A proline sits midway along a long loop of the target, a cupin type-2 domain-containing protein from Bacillales. That loop, its neighboring loops and nearby strands offer a helical minibinder a mixture of nonpolar side chains and backbone groups able to form hydrogen bonds. Every structure and binding effect described here is computed rather than measured.

Target sequence: MSIEAHTKVRTAEEMAWSLMPSHVSLYHREILSAQEADGLGIRMNSILWEKIGVGGAVLPHNHNVAEIIHITVGKVRLLCNGEWKSYQAGDTFHVPAGVVHSVANDDVQPTEQISIFVPVEKQVPTNRFFETTLVTMERG

Starting binder: GAEKIEAAFDEFEEWIDTLPKASNRRLLKNIMESMKVFIGEMMAAGDDLDDLLEQVKAYIEFLQEKKDIIFDYYDDLFESAGLNQ

Predicted structure:
Amino acid sequence: MSIEAHTKVRTAEEMAWSLMPSHVSLYHREILSAQEADGLGIRMNSILWEKIGVGGAVLPHNHNVAEIIHITVGKVRLLCNGEWKSYQAGDTFHVPAGVVHSVANDDVQPTEQISIFVPVEKQVPTNRFFETTLVTMERG
Amino acid sequence: GAEKIEAAFDEFEEWIDTLPKASNRRLLKNIMESMKVFIGEMMAAGDDLDDLLEQVKAYIEFLQEKKDIIFDYYDDLFESAGLNQ
């Protein structure tokens, strides 16, 4: 495995926005891919720069990797442990692997966040694509 | 090109207008407007129009397929905030 020997720069202009067709008005840019993490010699699934359009949301879902979400722009509502709570730019939450979570834009402008996906298993440390599963909300 | 993308949005809007609940129609129209803003930004950035059209069609299909999940989600969100649609 070859570790990168130089600082590499990727400007915002070099990162394309992509529409995520699995949520509501969710767009993202890849700050760090699994392959790039391999090049750095670190364990990381990905780091995403995400934008949620007005009225949009990352729908309830889970995945088998841990996720750290840091809100960088705007106000959001989070579905945490069955309750909706309000948060804003500067706030961070840690999602253990397998835990259902959701983030809704609660602002009059697009919200933004950095989402860091980290493998939790030490037995076979891999930088791999992970699967996301939408979870149906149950009422009463 | 761009005409095909506009036609896809027009067709989606016609479908939205067939839905019985006004709040659900408003929700989907807001989602459509957000998508139009994104597509406009990508066209200004020089993105391939055929790729953008495929993304629009795939996303519209997702919204149509998962509409009930989406509607239930927003009903729960608005009910928790004391807002009804």

Each mutant is compared with the working design, meaning the best binder so far, and replacements always refer to the binder.

Q: Does F38I make the binder stick better to the target?

A: No, predicted binding gets worse, and the starting design stays. From helix 2, the binder's Phe38 lies against target Trp17, Ser18, Leu19 and Tyr27. Isoleucine keeps only Tyr27, probably because its shorter, branched side chain cannot span the gap between strand and loop.

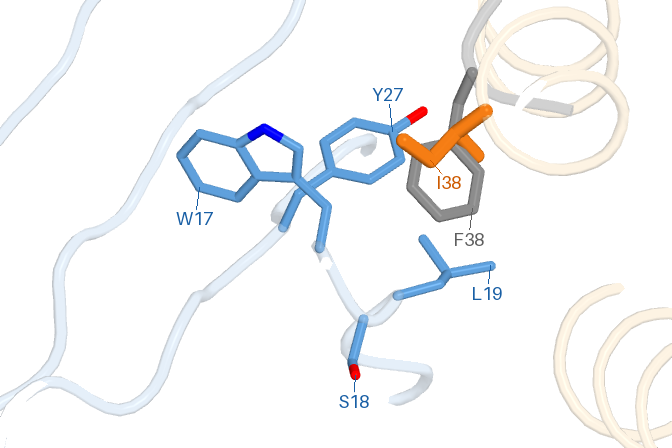
F38I is shown with the old side chain in gray, the new one in orange, and target Trp17, Ser18, Leu19 and Tyr27 in blue. Only one of the repeated predictions is pictured each time, with dashes for its possible hydrogen bonds; some don't hold up in repeat predictions, and the text doesn't count them.

Q: Does S80A reduce how well the binder holds on?

A: No, the modelled hold is about the same, and the replacement is not kept. Serine and alanine at this helix 3 position both rest against target Trp84, which suggests that the hydroxyl adds little.

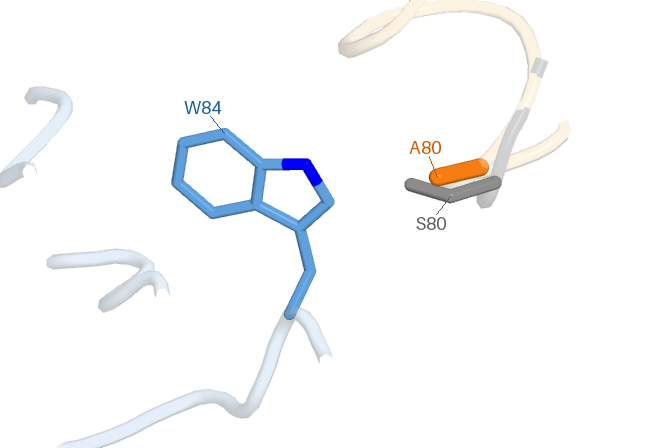
S80A is shown beside target Trp84.

Q: Suppose D47Q were introduced. What would happen to binding?

A: It is predicted to improve, and this mutant becomes the working design. Asp47, in a binder loop, has no lasting partner, whereas glutamine reaches target Ala16. A longer, uncharged side chain may settle more easily there. Elsewhere, binder Met35 and Gln55 engage target Leu19 and binder Ala58 meets target Pro21, although binder Tyr59 loses its hydrogen bond to the backbone of target His23.

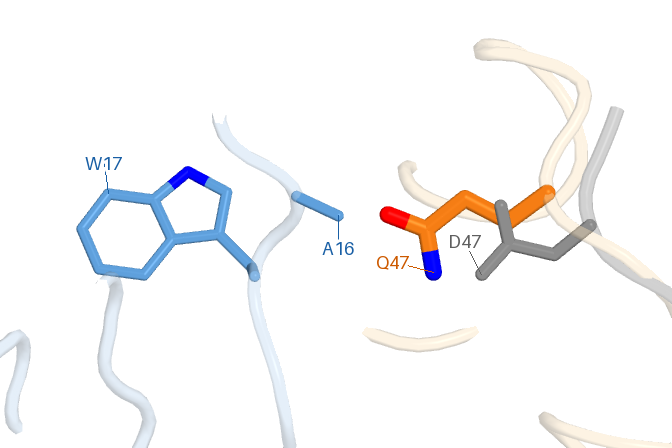
D47Q is shown with target Ala16 and Trp17.

Q: Does I70F give the binder a better grip?

A: No, computed binding is far worse, so Ile70 stays. Both side chains touch target Val24 from helix 3, and the contacts alone do not explain the drop. The rigid ring may simply be too bulky for the space.

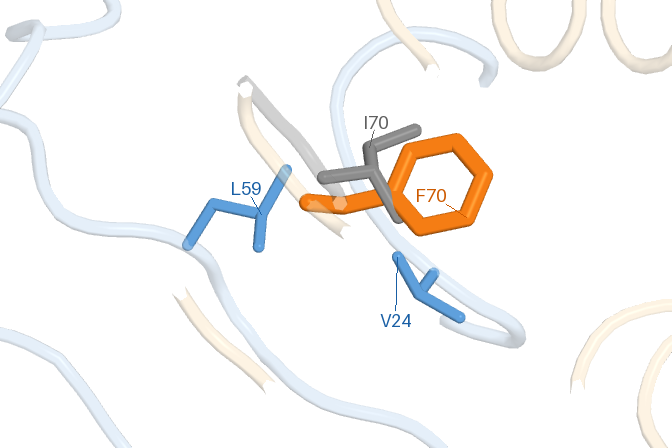
I70F is shown with target Val24 and Leu59.

Q: Does F38M/L77R loosen the binder's hold?

A: No, the predicted hold becomes firmer, and both replacements are carried forward. Binder Met38 keeps the phenylalanine's contacts with target Trp17 and Tyr27 and adds Lys51, perhaps because it is long and flexible. In helix 3, binder Arg77 leans on target Trp84 as leucine did, despite lying near the like charge of the target's own Arg77. Binder Ser80 loses touch with that tryptophan. Neither replacement can take the credit alone.

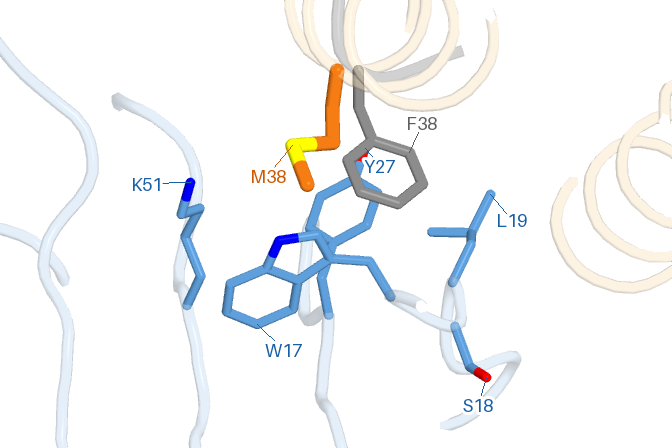
F38M is shown with target Trp17, Ser18, Leu19, Tyr27 and Lys51.

Q: What would happen to binding if S34Q were introduced?

A: Little change is predicted, and Ser34 stays. This helix 2 serine only grazes target Ser25, Tyr27, Gly53 and Val54. Glutamine settles against Val54, but binder Met42 loses target Tyr27, so small gains and losses may cancel.

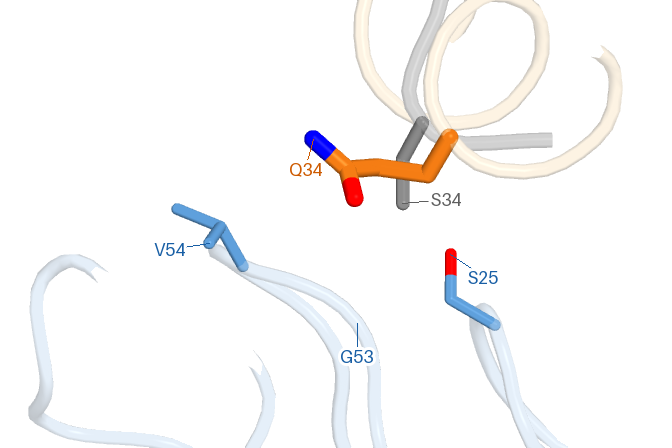
S34Q is shown with target Ser25, Gly53 and Val54.

Q: Does Q47L/Y74Q help the binder stick?

A: No, modelled binding is much worse, and the pair is dropped. In the working design, Gln47 touches target Ala16 and hydrogen-bonds to the Trp17 backbone, while leucine, lacking a polar group, merely brushes Ala16. Binder Tyr74, in helix 3, meets target Val24 and bonds to the Gly55 backbone, while glutamine finds no stable partner. The binder also shifts on the target. Either lost anchor could be responsible.

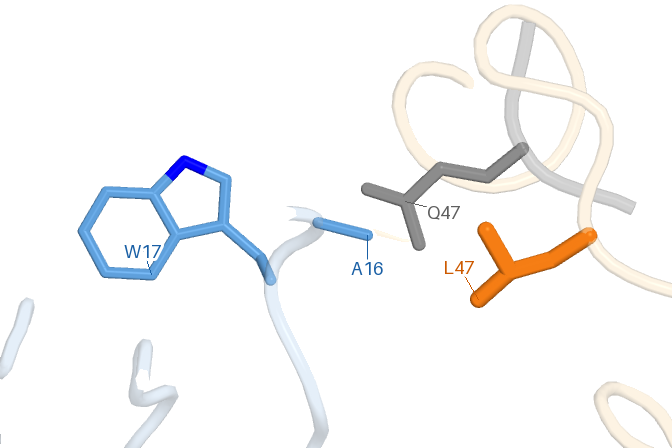
Q47L is shown with target Ala16 and Trp17.

Q: Does S80A reduce the hold of the current working design?

A: No, the predicted hold is essentially unaffected, and serine stays. In this background neither side chain keeps a steady contact with the target, leaving little to gain or lose.

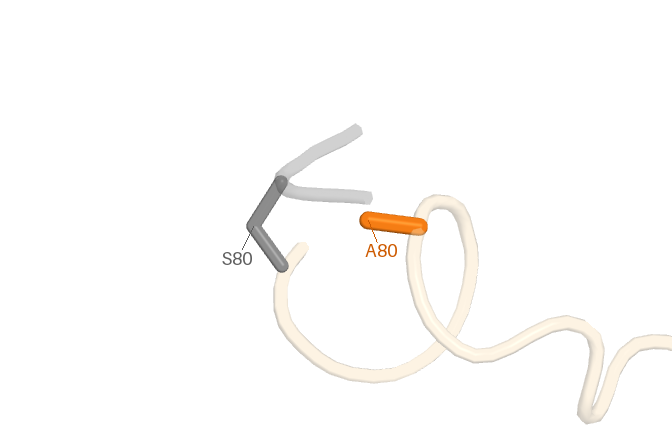
S80A is shown with the old binder laid onto the new pose and no target residue near enough to draw.

Q: Suppose the binder carried Q85R. How would binding respond?

A: Hardly at all, by prediction, so the replacement is left out. Position 85 ends the binder's terminal loop, and neither glutamine nor arginine engages the target consistently from there.

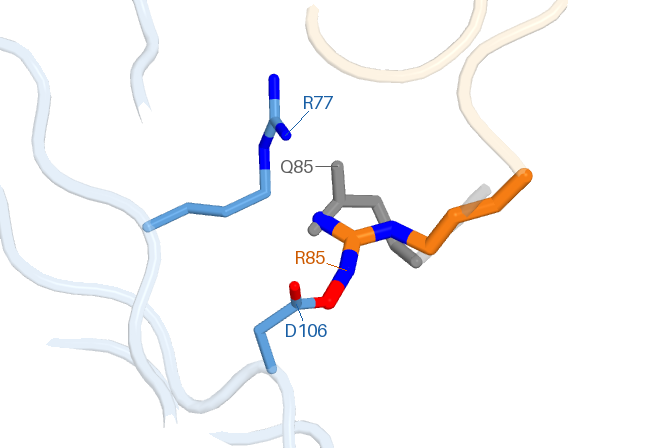
Q85R is shown with target Arg77 and Asp106, the old binder laid onto the new pose.

Q: Does I31R/F62S make the binder stick better?

A: No, predicted binding is far worse, and neither replacement is kept. In helix 2, binder Arg31 retains isoleucine's contact with target Val24, adds Gly55 and bonds to the Val54 backbone. In helix 3, binder Phe62 covers target Pro21, Ser22 and His23, whereas serine reaches only Pro21, touching it and bonding to its backbone. The new hydrogen bonds may not repay the loss of the ring, though the arginine could also carry a cost.

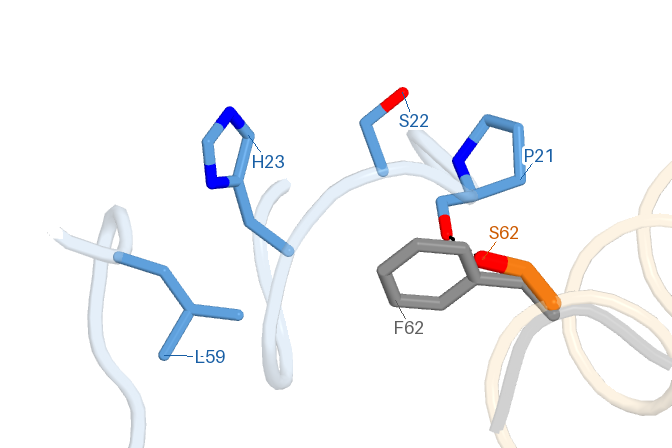
F62S is shown with target Pro21, Ser22, His23 and Leu59.

Q: Does F62L weaken the binder's hold?

A: Yes, the computed hold is greatly reduced, and Phe62 stays. The mutant cannot be placed reliably on the target, so its contacts are unknown. Since leucine is also nonpolar, the likely inference is that the target's stretch from Pro21 to His23 favors a broad, flat ring.

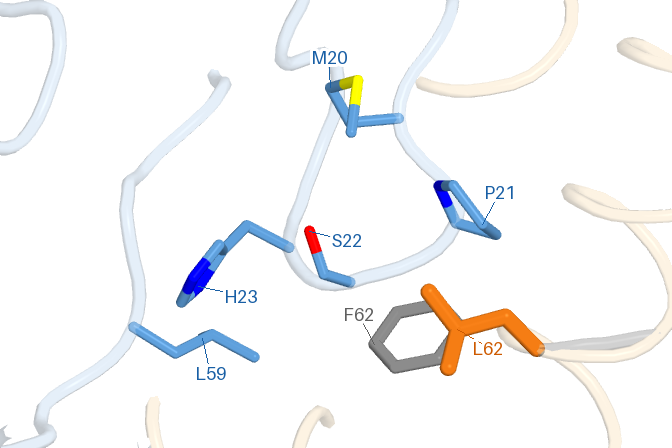
F62L is shown laid onto the earlier design's pose, with target Met20, Pro21, Ser22, His23 and Leu59.

Q: If M38V were introduced, what would become of binding?

A: It is predicted to weaken sharply, so Met38 remains. Methionine spans target Trp17, Tyr27 and Lys51, but valine retains only Tyr27, and the binder moves from its position. As with F38I, insufficient reach is a plausible cause in this background.

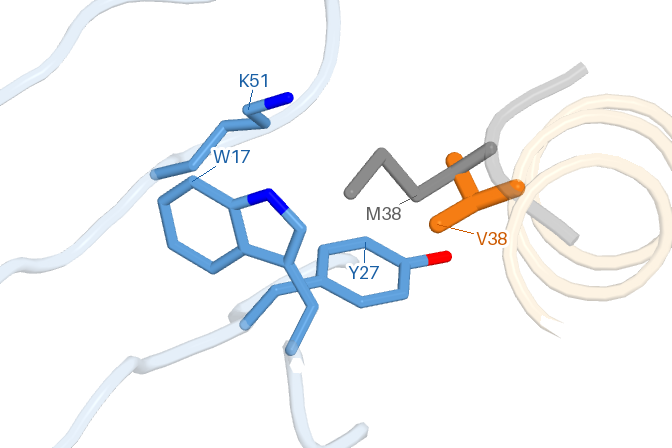
M38V is shown with target Trp17, Tyr27 and Lys51.

Q: Does Y59N improve the binder's grip?

A: Yes, modelled binding improves, and Asn59 joins the working design. From helix 3, tyrosine touches target Leu19 and hydrogen-bonds to the backbone of His23 and Ser25. Asparagine nestles against Leu19 and Pro21 and bonds to the backbone of Met20, Pro21 and His23. Its compact amide both donates and accepts hydrogen bonds, which probably suits this loop. Nearby, binder Ser34 gains a bond to the backbone of target Val54, while binder Met38 loses target Trp17.

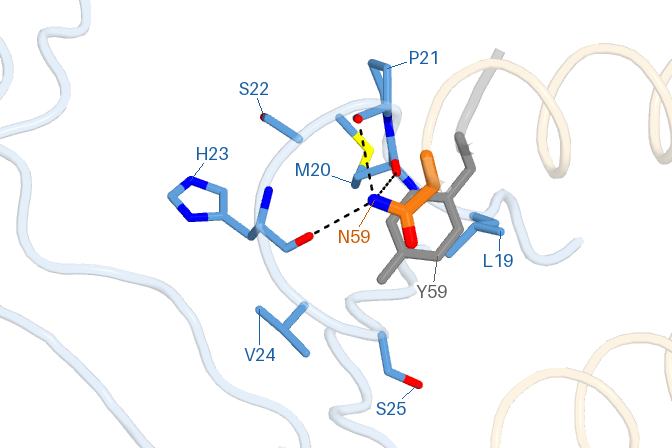
Y59N is shown with the target loop from Leu19 to Ser25.

Q: Does M38I/Y74H reduce how well the binder holds on?

A: No, the predicted hold is about the same, and the pair is not adopted. Binder Ile38 keeps methionine's contacts with target Tyr27 and Lys51 and adds Pro110. Binder His74 loses tyrosine's bond to the backbone of target Gly55 and makes no lasting contact. Isoleucine may be tolerated now because Met38 no longer touches target Trp17, or the replacements may offset each other.

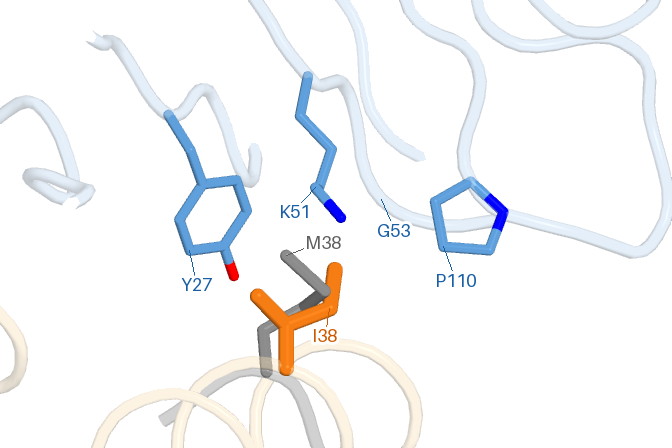
M38I is shown with target Tyr27, Lys51, Gly53 and Pro110.

Q: Suppose D72P were introduced. What would binding do?

A: It is expected to change very little, and Asp72 stays. This helix 3 aspartate forms a salt bridge with target Arg139, whereas proline has no steady partner and usually strains a helix. The salt bridge may be worth little, as is common for charge pairs exposed to water.

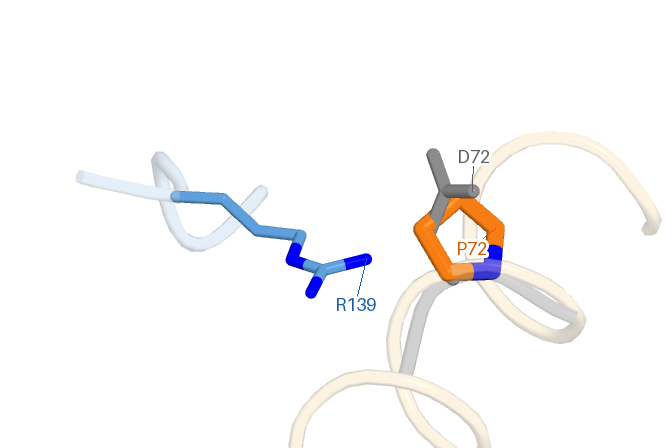
D72P is shown beside target Arg139.

Q: Does Q55I/Y73L make the binder stick better?

A: No, computed binding is worse, and both helix 3 replacements are dropped. Binder Gln55 touches target Ser18 and bonds to the Leu19 backbone, while isoleucine only rests against Leu19. Binder Tyr73 lies among target Ala57, Leu59, Pro60 and Trp84 and bonds to Ser102, while leucine keeps just Pro60 and Trp84. Each replacement removes hydrogen bonding, and this mutant cannot separate their effects.

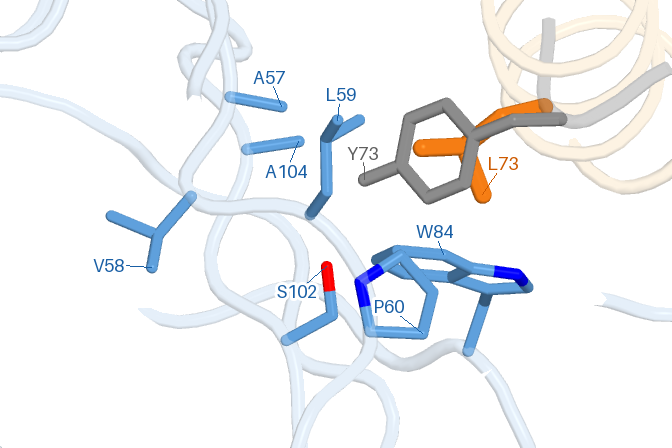
Y73L is shown with target residues including Ala57, Leu59, Pro60, Trp84 and Ser102.

Q: Does Y73A loosen the hold?

A: No, the modelled hold is roughly unchanged, and the working design keeps Tyr73. Alanine touches only target Pro60, giving up the tyrosine's other contacts and its bond to Ser102. Gains elsewhere, such as binder Tyr74 meeting target Ala57, may compensate. This casts suspicion on Q55I in the previous mutant, although leucine at 73 could have a cost of its own.

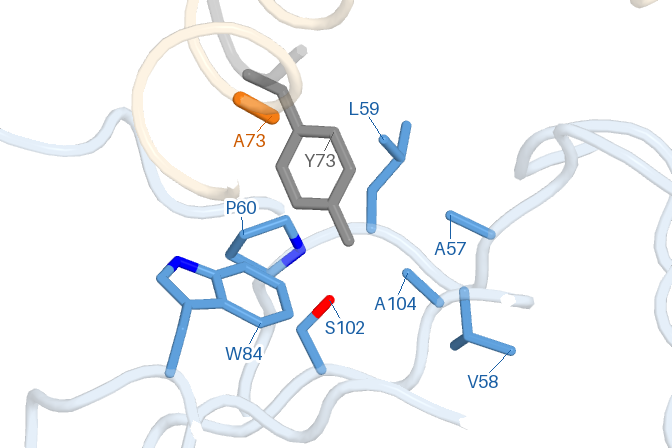
Y73A is shown with target residues including Ala57, Leu59, Pro60, Trp84 and Ser102.

Q: What would happen to binding with S34R in place?

A: Little change is predicted, so serine is retained. Binder Ser34 now bonds to the backbone of target Val54, and arginine trades that bond for close packing with the same residue. Together with S34Q, this suggests that long polar side chains fit here without adding much.

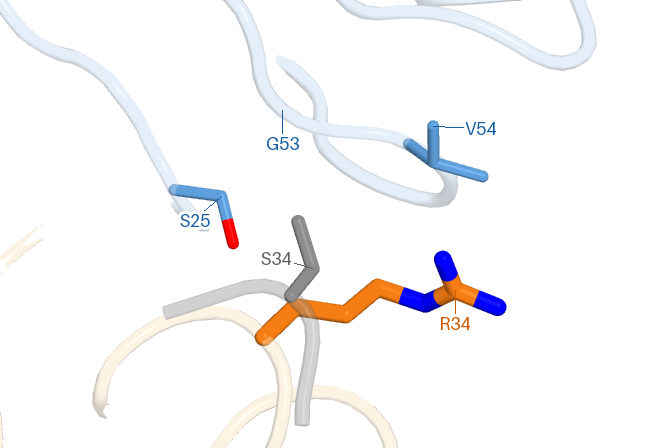
S34R is shown with target Ser25, Gly53 and Val54.

Q: Does I31M/F62A help the binder stick to the target?

A: No, predicted binding is far worse, and the pair is discarded. Binder Met31 touches target Val24 just as isoleucine does. Binder Phe62, however, reaches target Pro21, Ser22, His23, Leu59 and Leu134, and alanine keeps only Pro21. Given the result for F62L alone, the missing ring is the likelier cause.

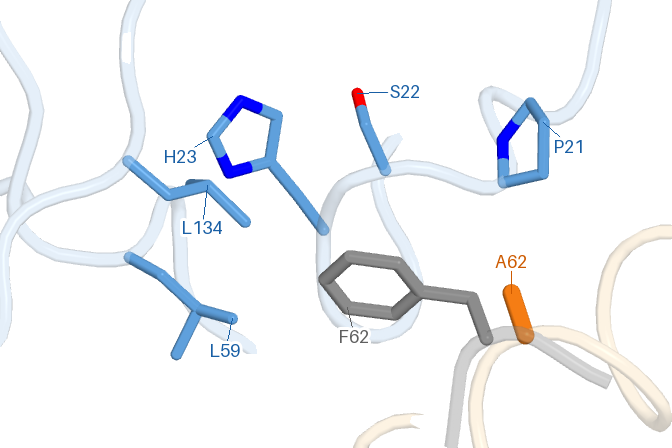
F62A is shown with target Pro21, Ser22, His23, Leu59 and Leu134.

The best design overall carries F38M/D47Q/Y59N/L77R. It is predicted to bind far better than the starting binder, and its interface is modelled with confidence.

Final binder: GAEKIEAAFDEFEEWIDTLPKASNRRLLKNIMESMKVMIGEMMAAGQDLDDLLEQVKANIEFLQEKKDIIFDYYDDRFESAGLNQ

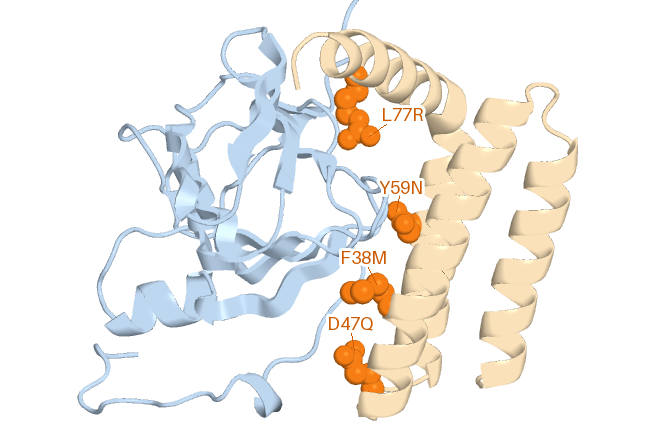
The final complex is shown with the target in pale blue, the binder in pale orange, and side chains that differ from the start as orange spheres.

The predictions favor a binder that fits closely along the target loop from Ala16 to Ser25. They call for an aromatic ring at binder position 62, over target Pro21 to His23, and isoleucine rather than phenylalanine at 70, beside target Val24. They also favor amides that bond to the loop's backbone: binder Asn59, Gln47 and, less certainly, Gln55. At binder position 38, methionine reaches target Tyr27 and Lys51, though its gain over phenylalanine is seen only together with binder Arg77.

Binder positions 34, 72, 73, 80 and 85 tolerate the single replacements tried, even where a salt bridge or hydrogen bond disappears. The changes to avoid, by these predictions, are removing the ring at 62, adding one at 70, shortening 38 to valine, and stripping the target-facing hydrogen bonds from 47 and 74 together or from 55 and 73 together.